A helical surface that mixes greasy side chains with charges of both signs poses an awkward chemical problem: a binder has to cover the hydrocarbon without stranding a charge. The surface here belonged to an MmcQ/YjbR family DNA-binding protein from an Alphaproteobacteria bacterium, and the binder was a nanobody. Every structure and every effect on binding below came from computation, with no experiment behind it.

Target: MPSPADVRKIALALDGTTEVEHWGRPAFRTKKRIFAVIRPDGLYLHLPPERKEFLFKAAPQTFVKFMWGKTAEVIVQLGRISARELTALIREAWKSAAPSPKPPKKRVSSARNRRAPG

Starting nanobody: QVQLQESGGGLVQAGGSLRLSCAASGTDFSIIIMGWYRQAPGKERELVAGIYGRVNPFYADSVKGRFTISRDNAKNTVYLQMNSLKPEDTAVYYCAVLVVPLGNPIDIETYWGQGTQVTVSS

Here is the predicted structure of the unmutated complex.
């Protein structure tokens, strides 16, 4: 079962990430934005809208909807998620908050996995 | 890497039934979600049904009560039983598998099937 300490370890290992205080709570950010906040009611993650809608439908007790005005935000229940799934979601949130991409080194043979059909 | 083998689909009269299947093979992944999306001509791809983890099904509102998703966890195979089919169910159905690798980096990966046509005639 992941802990807040596990969240901190995962987040701070991500490039360009610093820990800050956000309204009295630990938060993790890049130069672009905060992408995670450790809250008393779970872990806030800044995820793409399609991902959030998918998660709310797939597992509503794990991915609790919190309304911030008209926007639905995801609060992850750390007691209901595996460490591997948590790591993957934190990384997805971080990617959405990554700084403007620098030109990639061309490693055409890197482990690319799958492309969408069509 | 993950490979997907889809089967099922075809032409059926309204009110009829079809069963789709999708088998995922490969190593070094943990499967988070297996399910189906569909896309009709000129429309956006939409979620149809999925299974979160090993046993938690979920459905689009448009198919609840008519479609049933199930998973054979030993075979990493998901089945979509489509009953009471309507012409508006006509689409290409794509198996979708959401995984995380067991190794690094632990990034979400989505694999898509080639698609199978379902056509429901009135």
């Amino acid at each position: 079962m992941p802990s807040p300490a596990d969240v901190r370890k995962i987040a701070l290992a991500l490039d360009g990430t610093t820990e800050v205080e956000h309204w009295g709570r630990p938060a993790f950010r890049t130069k672009k934005r905060i992408f995670a906040v450790i809250r008393p009611d779970g872990l806030y993650l800044h995820l793409p809208p399609e991902r959030k809608e998918f998660l709310f439908k797939a597992a509503p007790q794990t991915f609790v909807k919190f309304m911030w005005g008209k926007t639905a935000e995801v609060i992850v229940q750390l007691g209901r998620i595996s460490a591997r799934e948590l790591t993957a979601l934190i990384r997805e949130a971080w990617k959405s908050a990554a700084p403007s991409p620098k030109p990639p080194k061309k490693r055409v043979s890197s482990a690319r996995n799958r492309r969408a059909p069509g | 890497q993950v490979q997907l083998q889809e089967s099922g689909g075809g032409l059926v009269q309204a009110g009829g039934s079809l069963r789709l299947s999708c088998a995922a093979s490969g190593t070094d992944f943990s499967i988070i979600i297996m399910g189906w999306y569909r896309q009709a001509p000129g429309k956006e791809r939409e979620l149809v049904a999925g299974i979160y983890g090993r046993v938690n099904p979920f459905y689009a509102d448009s198919v609840k009560g008519r479609f049933t998703i199930s998973r054979d966890n030993a075979k990493n195979t998901v089945y979509l039983q489509m009953n009471s089919l309507k012409p508006e169910d006509t689409a290409v159905y794509y198996c979708a598998v959401l995984v995380v690798p067991l190794g690094n980096p632990i990034d979400i990966e989505t694999y898509w099937g080639q698609g199978t046509q379902v056509t429901v005639s009135s």

Numbering runs sequentially along each chain, without an antibody scheme. Each mutant was made from, and compared with, the best design so far, which I call the parent sequence. Substitutions are always in the nanobody.

Bottom line on Tyr52Trp with Tyr111Ser: poorer predicted binding. In CDR2, Tyr52 had rested against the target's Ala58, Ala59 and Phe63 and hydrogen-bonded to its Glu85, while Tyr111 in CDR3 had no lasting contact. The mutant could not be placed reliably. Trading a hydroxyl for a bulkier ring may have hurt, but the two substitutions were not separated.

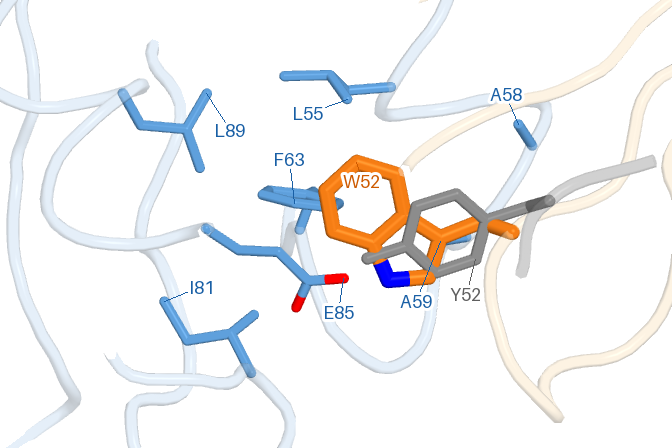
Tyr52Trp near target Ala58, Ala59, Phe63 and Glu85, with the old side chain gray, the new one orange and the target's residues blue. Each close-up shows one of several predicted models, with close polar atoms joined by dashes; the text follows the consensus of the predictions, so the two can differ.

Predicted binding after Phe58Arg and Tyr59Gln, both in CDR2, was much stronger, and this became the parent sequence. Phe58 had lain against target Phe54, Lys57 and Ala58, and Tyr59 had grazed Lys57, yet neither replacement held a steady contact. The nanobody shifted: its Ile33 gained target Leu55 and Ala58 and its Leu47 gained Glu53, while its Tyr52 left Ala58 and its Ile108 left Ala88. The benefit may have come from this reseating.

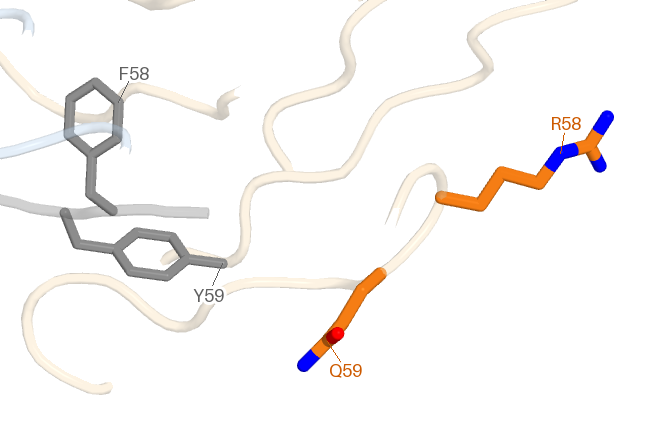
Phe58Arg and Tyr59Gln, with the old binder laid onto the new pose and no target residue near enough to draw.

Gly35Ala with Leu98Asn was a large predicted regression from the parent sequence. Gly35 in CDR1 had just brushed target Phe54, and Leu98 in CDR3 had leaned on target Arg51. No dependable complex emerged. The added methyl could have crowded the interface, or the amide could have been a poor stand-in for leucine's hydrocarbon.

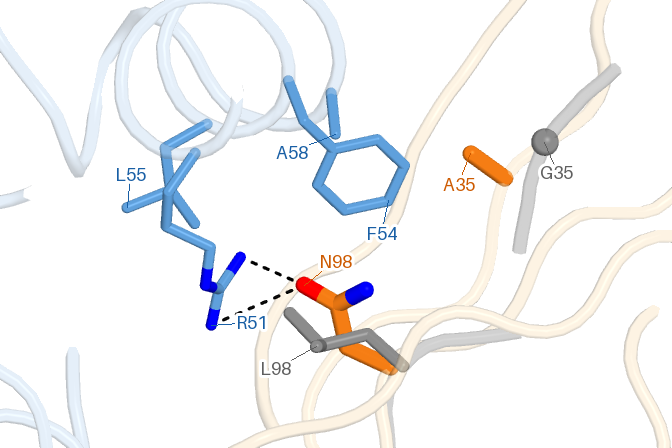
Leu98Asn and Gly35Ala beside target Arg51, Phe54, Leu55 and Ala58.

For the Tyr52Arg mutant, predicted affinity rose sharply, and the substitution was carried forward. Tyrosine had contacted target Ala59, Thr62 and Glu85, hydrogen-bonding to the last. Arginine kept Ala59, formed a salt bridge with Glu85 and hydrogen-bonded to the backbone of Arg80, while its own backbone bonded to that of Ala58. A long side chain with a positive tip and several donors apparently suited a spot offering both a carboxylate and exposed backbone.

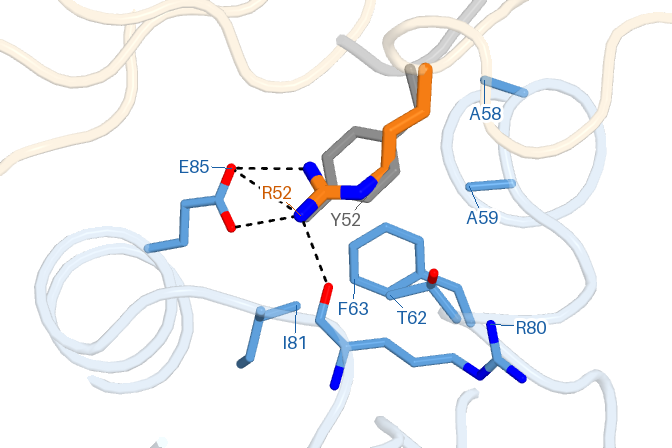
Tyr52Arg among target Ala58, Ala59, Arg80 and Glu85.

It seemed from the prediction that Leu102Asp with Ile106Gly, both in CDR3, was highly unfavorable to binding. Leu102 had made a backbone hydrogen bond to target Arg84, and aspartate instead lay against that arginine in a salt bridge. Ile106 had covered target Arg84, Thr87 and Ala88, whereas glycine only skimmed Ala88 and Arg91. The new charge pair evidently did not make up for what was lost.

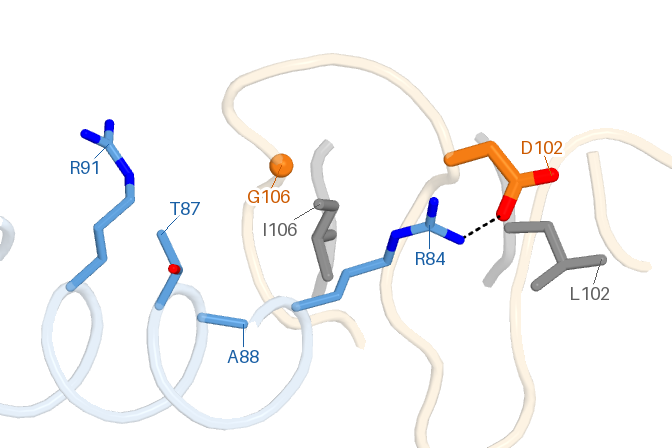
Ile106Gly and Leu102Asp facing target Arg84, Thr87, Ala88 and Arg91.

Bottom line on the reversions Arg52Tyr and Gln59Tyr: far poorer predicted binding. Tyr52 still hydrogen-bonded to target Glu85 and the Arg80 backbone, but the salt bridge and the backbone bond to Ala58 were gone. Gln59 had grazed target Gln61, and Tyr59 found no steady partner. The pose also moved, parting nanobody Ile33 from Leu55 and Leu47 from Glu53. This fitted a preference for arginine at 52, though position 59 may have contributed.

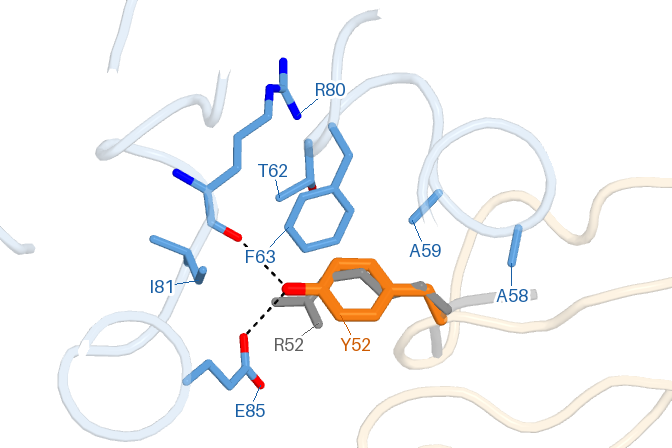
Arg52Tyr near target Ala58, Ala59, Thr62, Arg80 and Glu85.

Binding after Leu98Trp was computed to be much weaker. Leucine's contact with target Arg51 gave way to a complex too uncertain to interpret. Tryptophan is also hydrophobic, so I suspect its size or shape was the trouble.

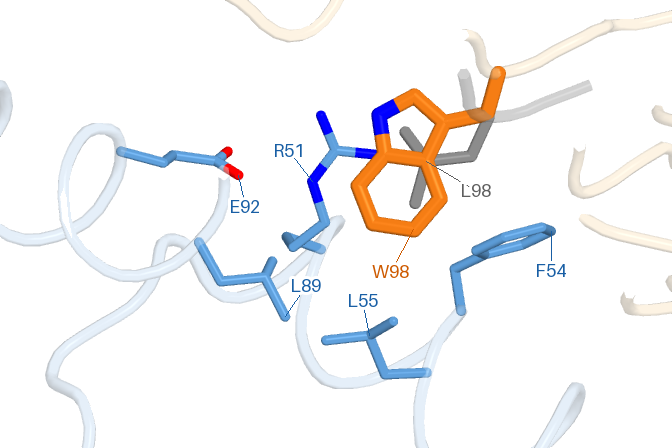
Leu98Trp with target Arg51, Phe54, Leu55, Leu89 and Glu92.

Ile31Asp with Gly35Ala, both in CDR1, marked a steep predicted step down from the parent sequence. The original residues had only light contacts, Ile31 with target Glu85 and Gly35 with Phe54, and the mutant had no trustworthy placement. Aspartate may have repelled Glu85. Gly35Ala had now appeared in two poor mutants, but never alone.

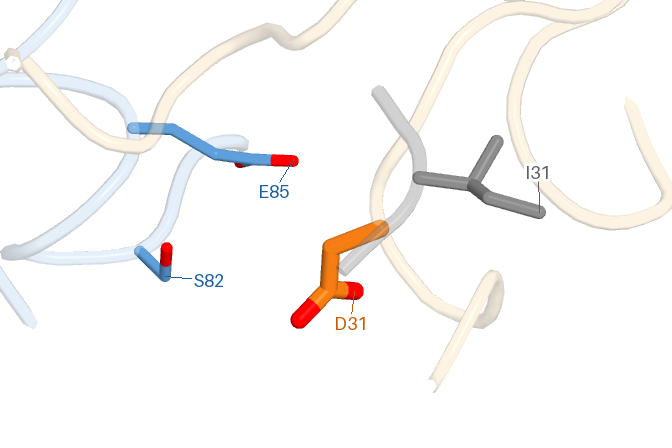
Ile31Asp near target Ser82 and Glu85, with the mutant laid onto the earlier design's pose.

For the Ile106Leu mutant, expected affinity fell a long way. Isoleucine had fitted against target Arg84, Thr87 and Ala88, and its isomer yielded no convincing binding mode. Since only the branch point moved, shape probably mattered here, whether for meeting the helix or for holding the loop.

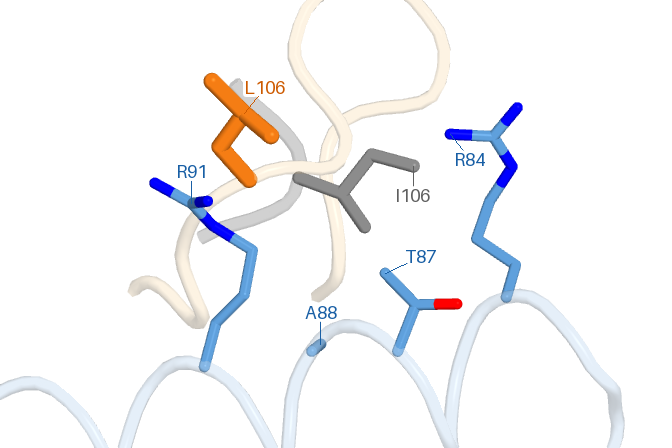
Ile106Leu by target Arg84, Thr87, Ala88 and Arg91, with the mutant overlaid on the earlier pose.

Arg52Tyr with Pro105Gly appeared strongly unfavorable to predicted binding. Tyrosine touched target Ala59, Thr62, Phe63 and Glu85 and made hydrogen bonds, but again lacked the salt bridge and the Ala58 backbone bond. Position 105 in CDR3 grazed target Arg91 as either residue. Nanobody Leu98 gained Phe54, while Leu47 lost Glu53 and Leu102 lost its backbone bond to Arg84. Glycine may have loosened the loop, adding to the cost of removing arginine.

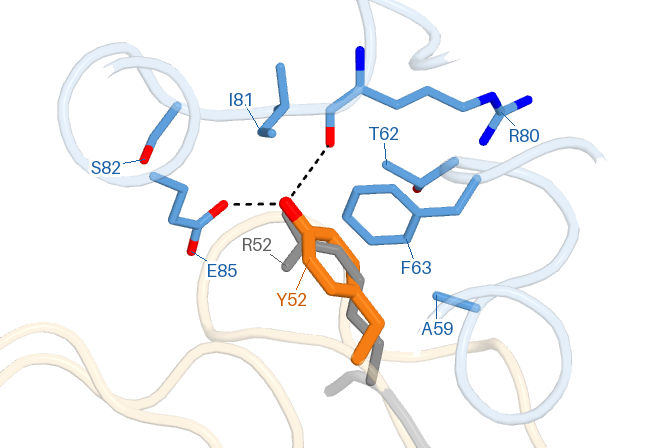
Arg52Tyr among target Ala59, Thr62, Phe63, Arg80 and Glu85.

Bottom line on Leu102Arg: much poorer modelled binding. Leucine had offered its backbone to target Arg84, and with arginine the docking became unreliable. Bringing one positive charge up to another was a plausible cause.

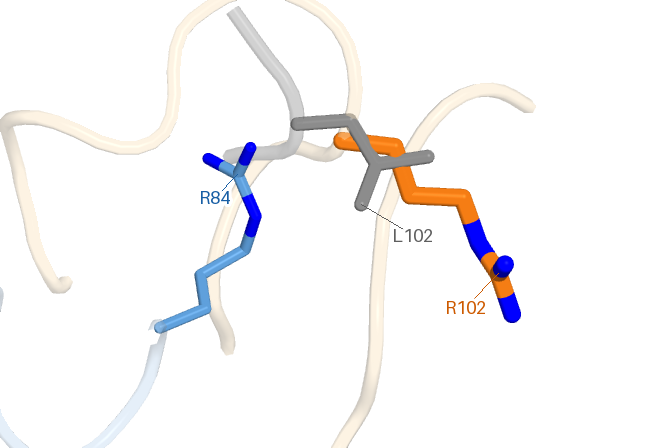
Leu102Arg and target Arg84, with the mutant superimposed on the earlier pose.

Predicted binding after Ile106Phe was far weaker. No credible arrangement replaced isoleucine's contacts with target Arg84, Thr87 and Ala88. As with leucine, hydrophobicity alone was not enough, and the flat ring presumably fitted badly.

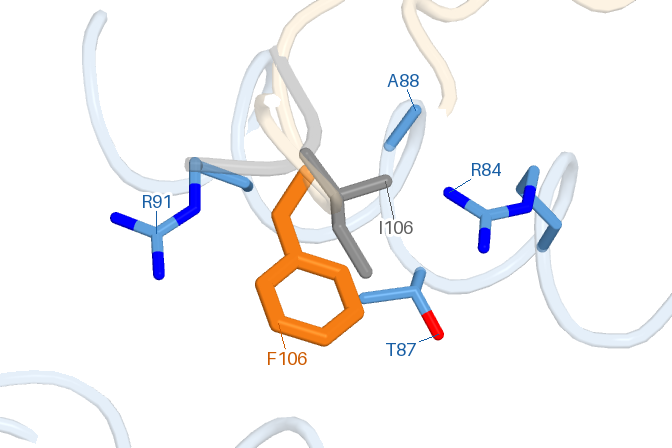
Ile106Phe against target Arg84, Thr87, Ala88 and Arg91.

Ile32Leu with Ile108Leu was a predicted improvement on the parent sequence, and both were kept. In CDR1, Leu32 retained isoleucine's contact with target Glu85 and added Phe63. In CDR3, Ile108 had touched target Arg51 and Glu92, whereas Leu108 met Ala88, Leu89 and Glu92. Nanobody Val100 also gained Glu85. Branching farther from the backbone seemed to reach more nonpolar surface, although neither substitution could be credited alone.

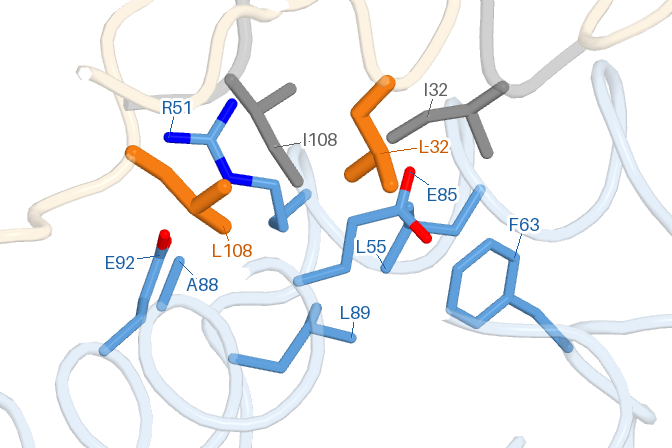
Ile108Leu and Ile32Leu with target Arg51, Phe63, Glu85, Ala88, Leu89 and Glu92.

For the mutant carrying Gly50Glu and Ile106Val, computed affinity dropped heavily. Gly50 in CDR2 had sat lightly by target Phe54, Lys57 and Ala58, perhaps leaving no room for glutamate. Valine kept isoleucine's branching but offered one carbon less to Arg84, Thr87 and Ala88. The placement was too doubtful to show which mattered.

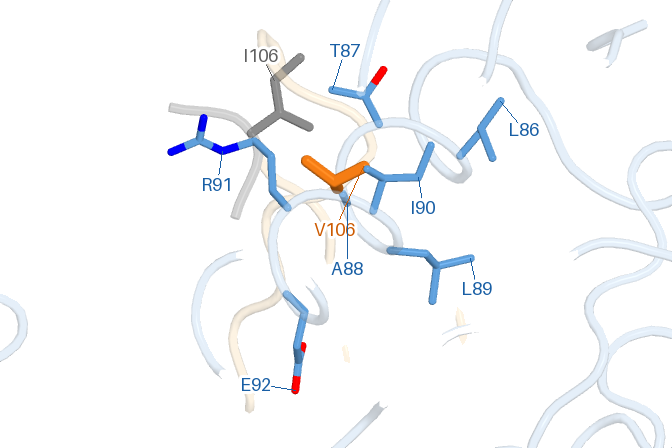
Ile106Val near target Thr87, Ala88 and Arg91, with the mutant laid onto the earlier pose.

It seemed that Leu98Thr was very unfavorable to modelled binding. Threonine is shorter and more polar than the leucine that lay against target Arg51, and no well-defined complex formed. Taken with asparagine and tryptophan, this suggested a need for a medium-sized aliphatic side chain.

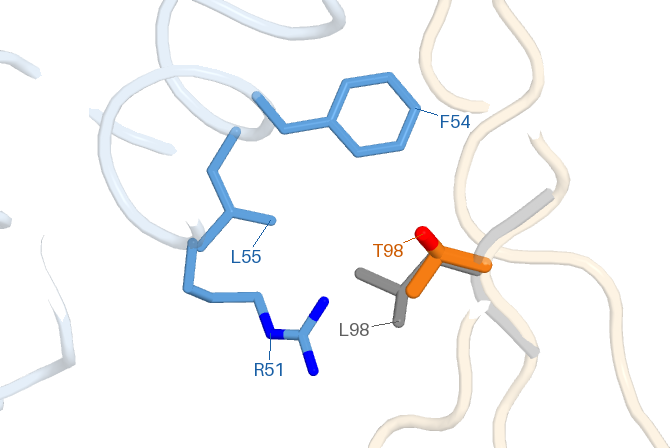
Leu98Thr beside target Arg51, Phe54 and Leu55, with the mutant overlaid on the earlier pose.

Bottom line on Leu102Arg with Leu108Ile: far poorer predicted binding. In place of leucine's backbone bond, Arg102 put its charge close to target Arg84, supporting the earlier suspicion of repulsion. Ile108 kept target Ala88 and Leu89 but lost Glu92, and nanobody Leu98 gained Phe54. Leu102Arg had been very costly alone, so little could be concluded about position 108.

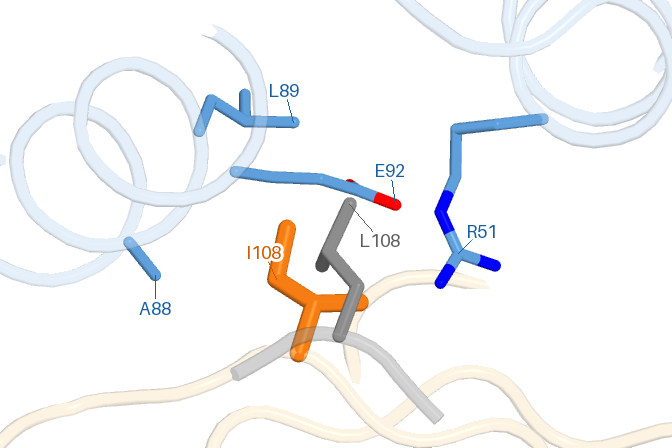
Leu108Ile facing target Arg51, Ala88, Leu89 and Glu92.

Binding after Arg52Lys and Leu98Thr was predicted to be much weaker. Arg52 had engaged target Ala58, Ala59, Arg80 and Glu85, and Leu98 had met Arg51, but the mutant never settled into a clear position. Lysine keeps the charge with less hydrogen-bonding reach. Because Leu98Thr was so damaging by itself, whether lysine could serve remained open.

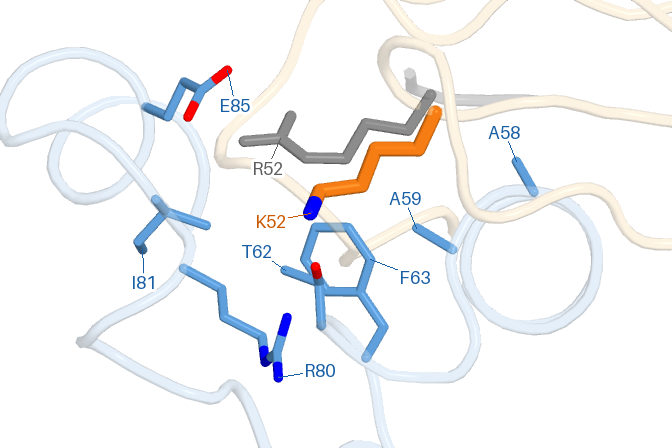
Arg52Lys near target Ala58, Ala59, Arg80 and Glu85, with the mutant superimposed on the earlier pose.

Leu32Arg with Leu108His came out as a major predicted regression from the parent sequence. Leu32 had covered target Phe63 and Glu85, and Leu108 had covered Ala88, Leu89 and Glu92. The mutant's binding mode was unresolved. Despite the nearby glutamates, polar side chains may have been poor replacements on these partly greasy patches.

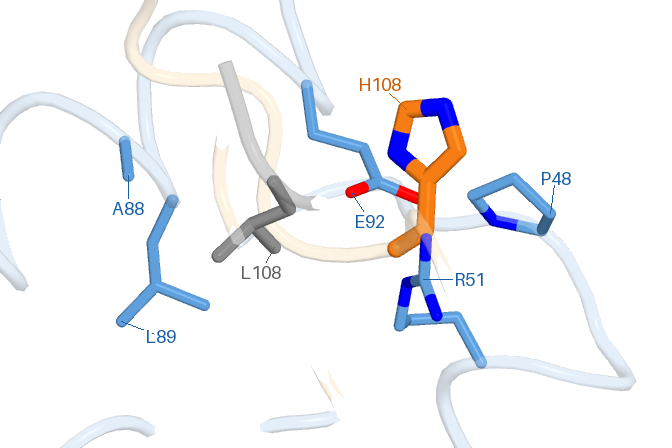
Leu108His with target Arg51, Ala88, Leu89 and Glu92.

The best design overall carried Ile32Leu, Tyr52Arg, Phe58Arg, Tyr59Gln and Ile108Leu. It had a confidently modelled interface and was predicted to bind far better than the starting nanobody.

Final nanobody: QVQLQESGGGLVQAGGSLRLSCAASGTDFSILIMGWYRQAPGKERELVAGIRGRVNPRQADSVKGRFTISRDNAKNTVYLQMNSLKPEDTAVYYCAVLVVPLGNPIDLETYWGQGTQVTVSS

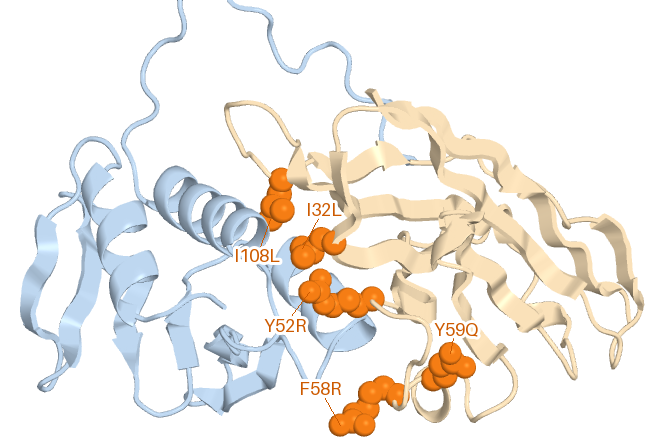
The whole final complex, with the target pale blue, the binder pale orange and the side chains that differ from the start as orange spheres.

For this target, the predictions favored arginine at nanobody position 52, bridging to Glu85 and bonding to nearby backbone. They also favored closely fitted aliphatic side chains: Leu98 against target Arg51, Ile106 against Arg84, Thr87 and Ala88, and, as a pair, Leu32 by Phe63 and Leu108 by Leu89. Arg58 and Gln59 were likewise favored together, possibly through how they seated the binder.

Several contacts in the final model were never varied. Nanobody Ile33, Tyr37, Leu47 and Ala96 surrounded target Phe54, Val100 lay along Arg84, Glu85 and Ala88, and Asp107 paired with Arg91 and Lys95. Nanobody Thr110 hydrogen-bonded to Arg51, and framework Arg45, Tyr94 and Trp112 met the target's tail at Pro117.

The predictions argued against positive charge at nanobody position 102, whose backbone bonded to target Arg84, and against changing the size or branching at 98 and 106. Less certainly, they discouraged side chains at Gly35 and Gly50, an acid at 31, and polar residues at 32 and 108.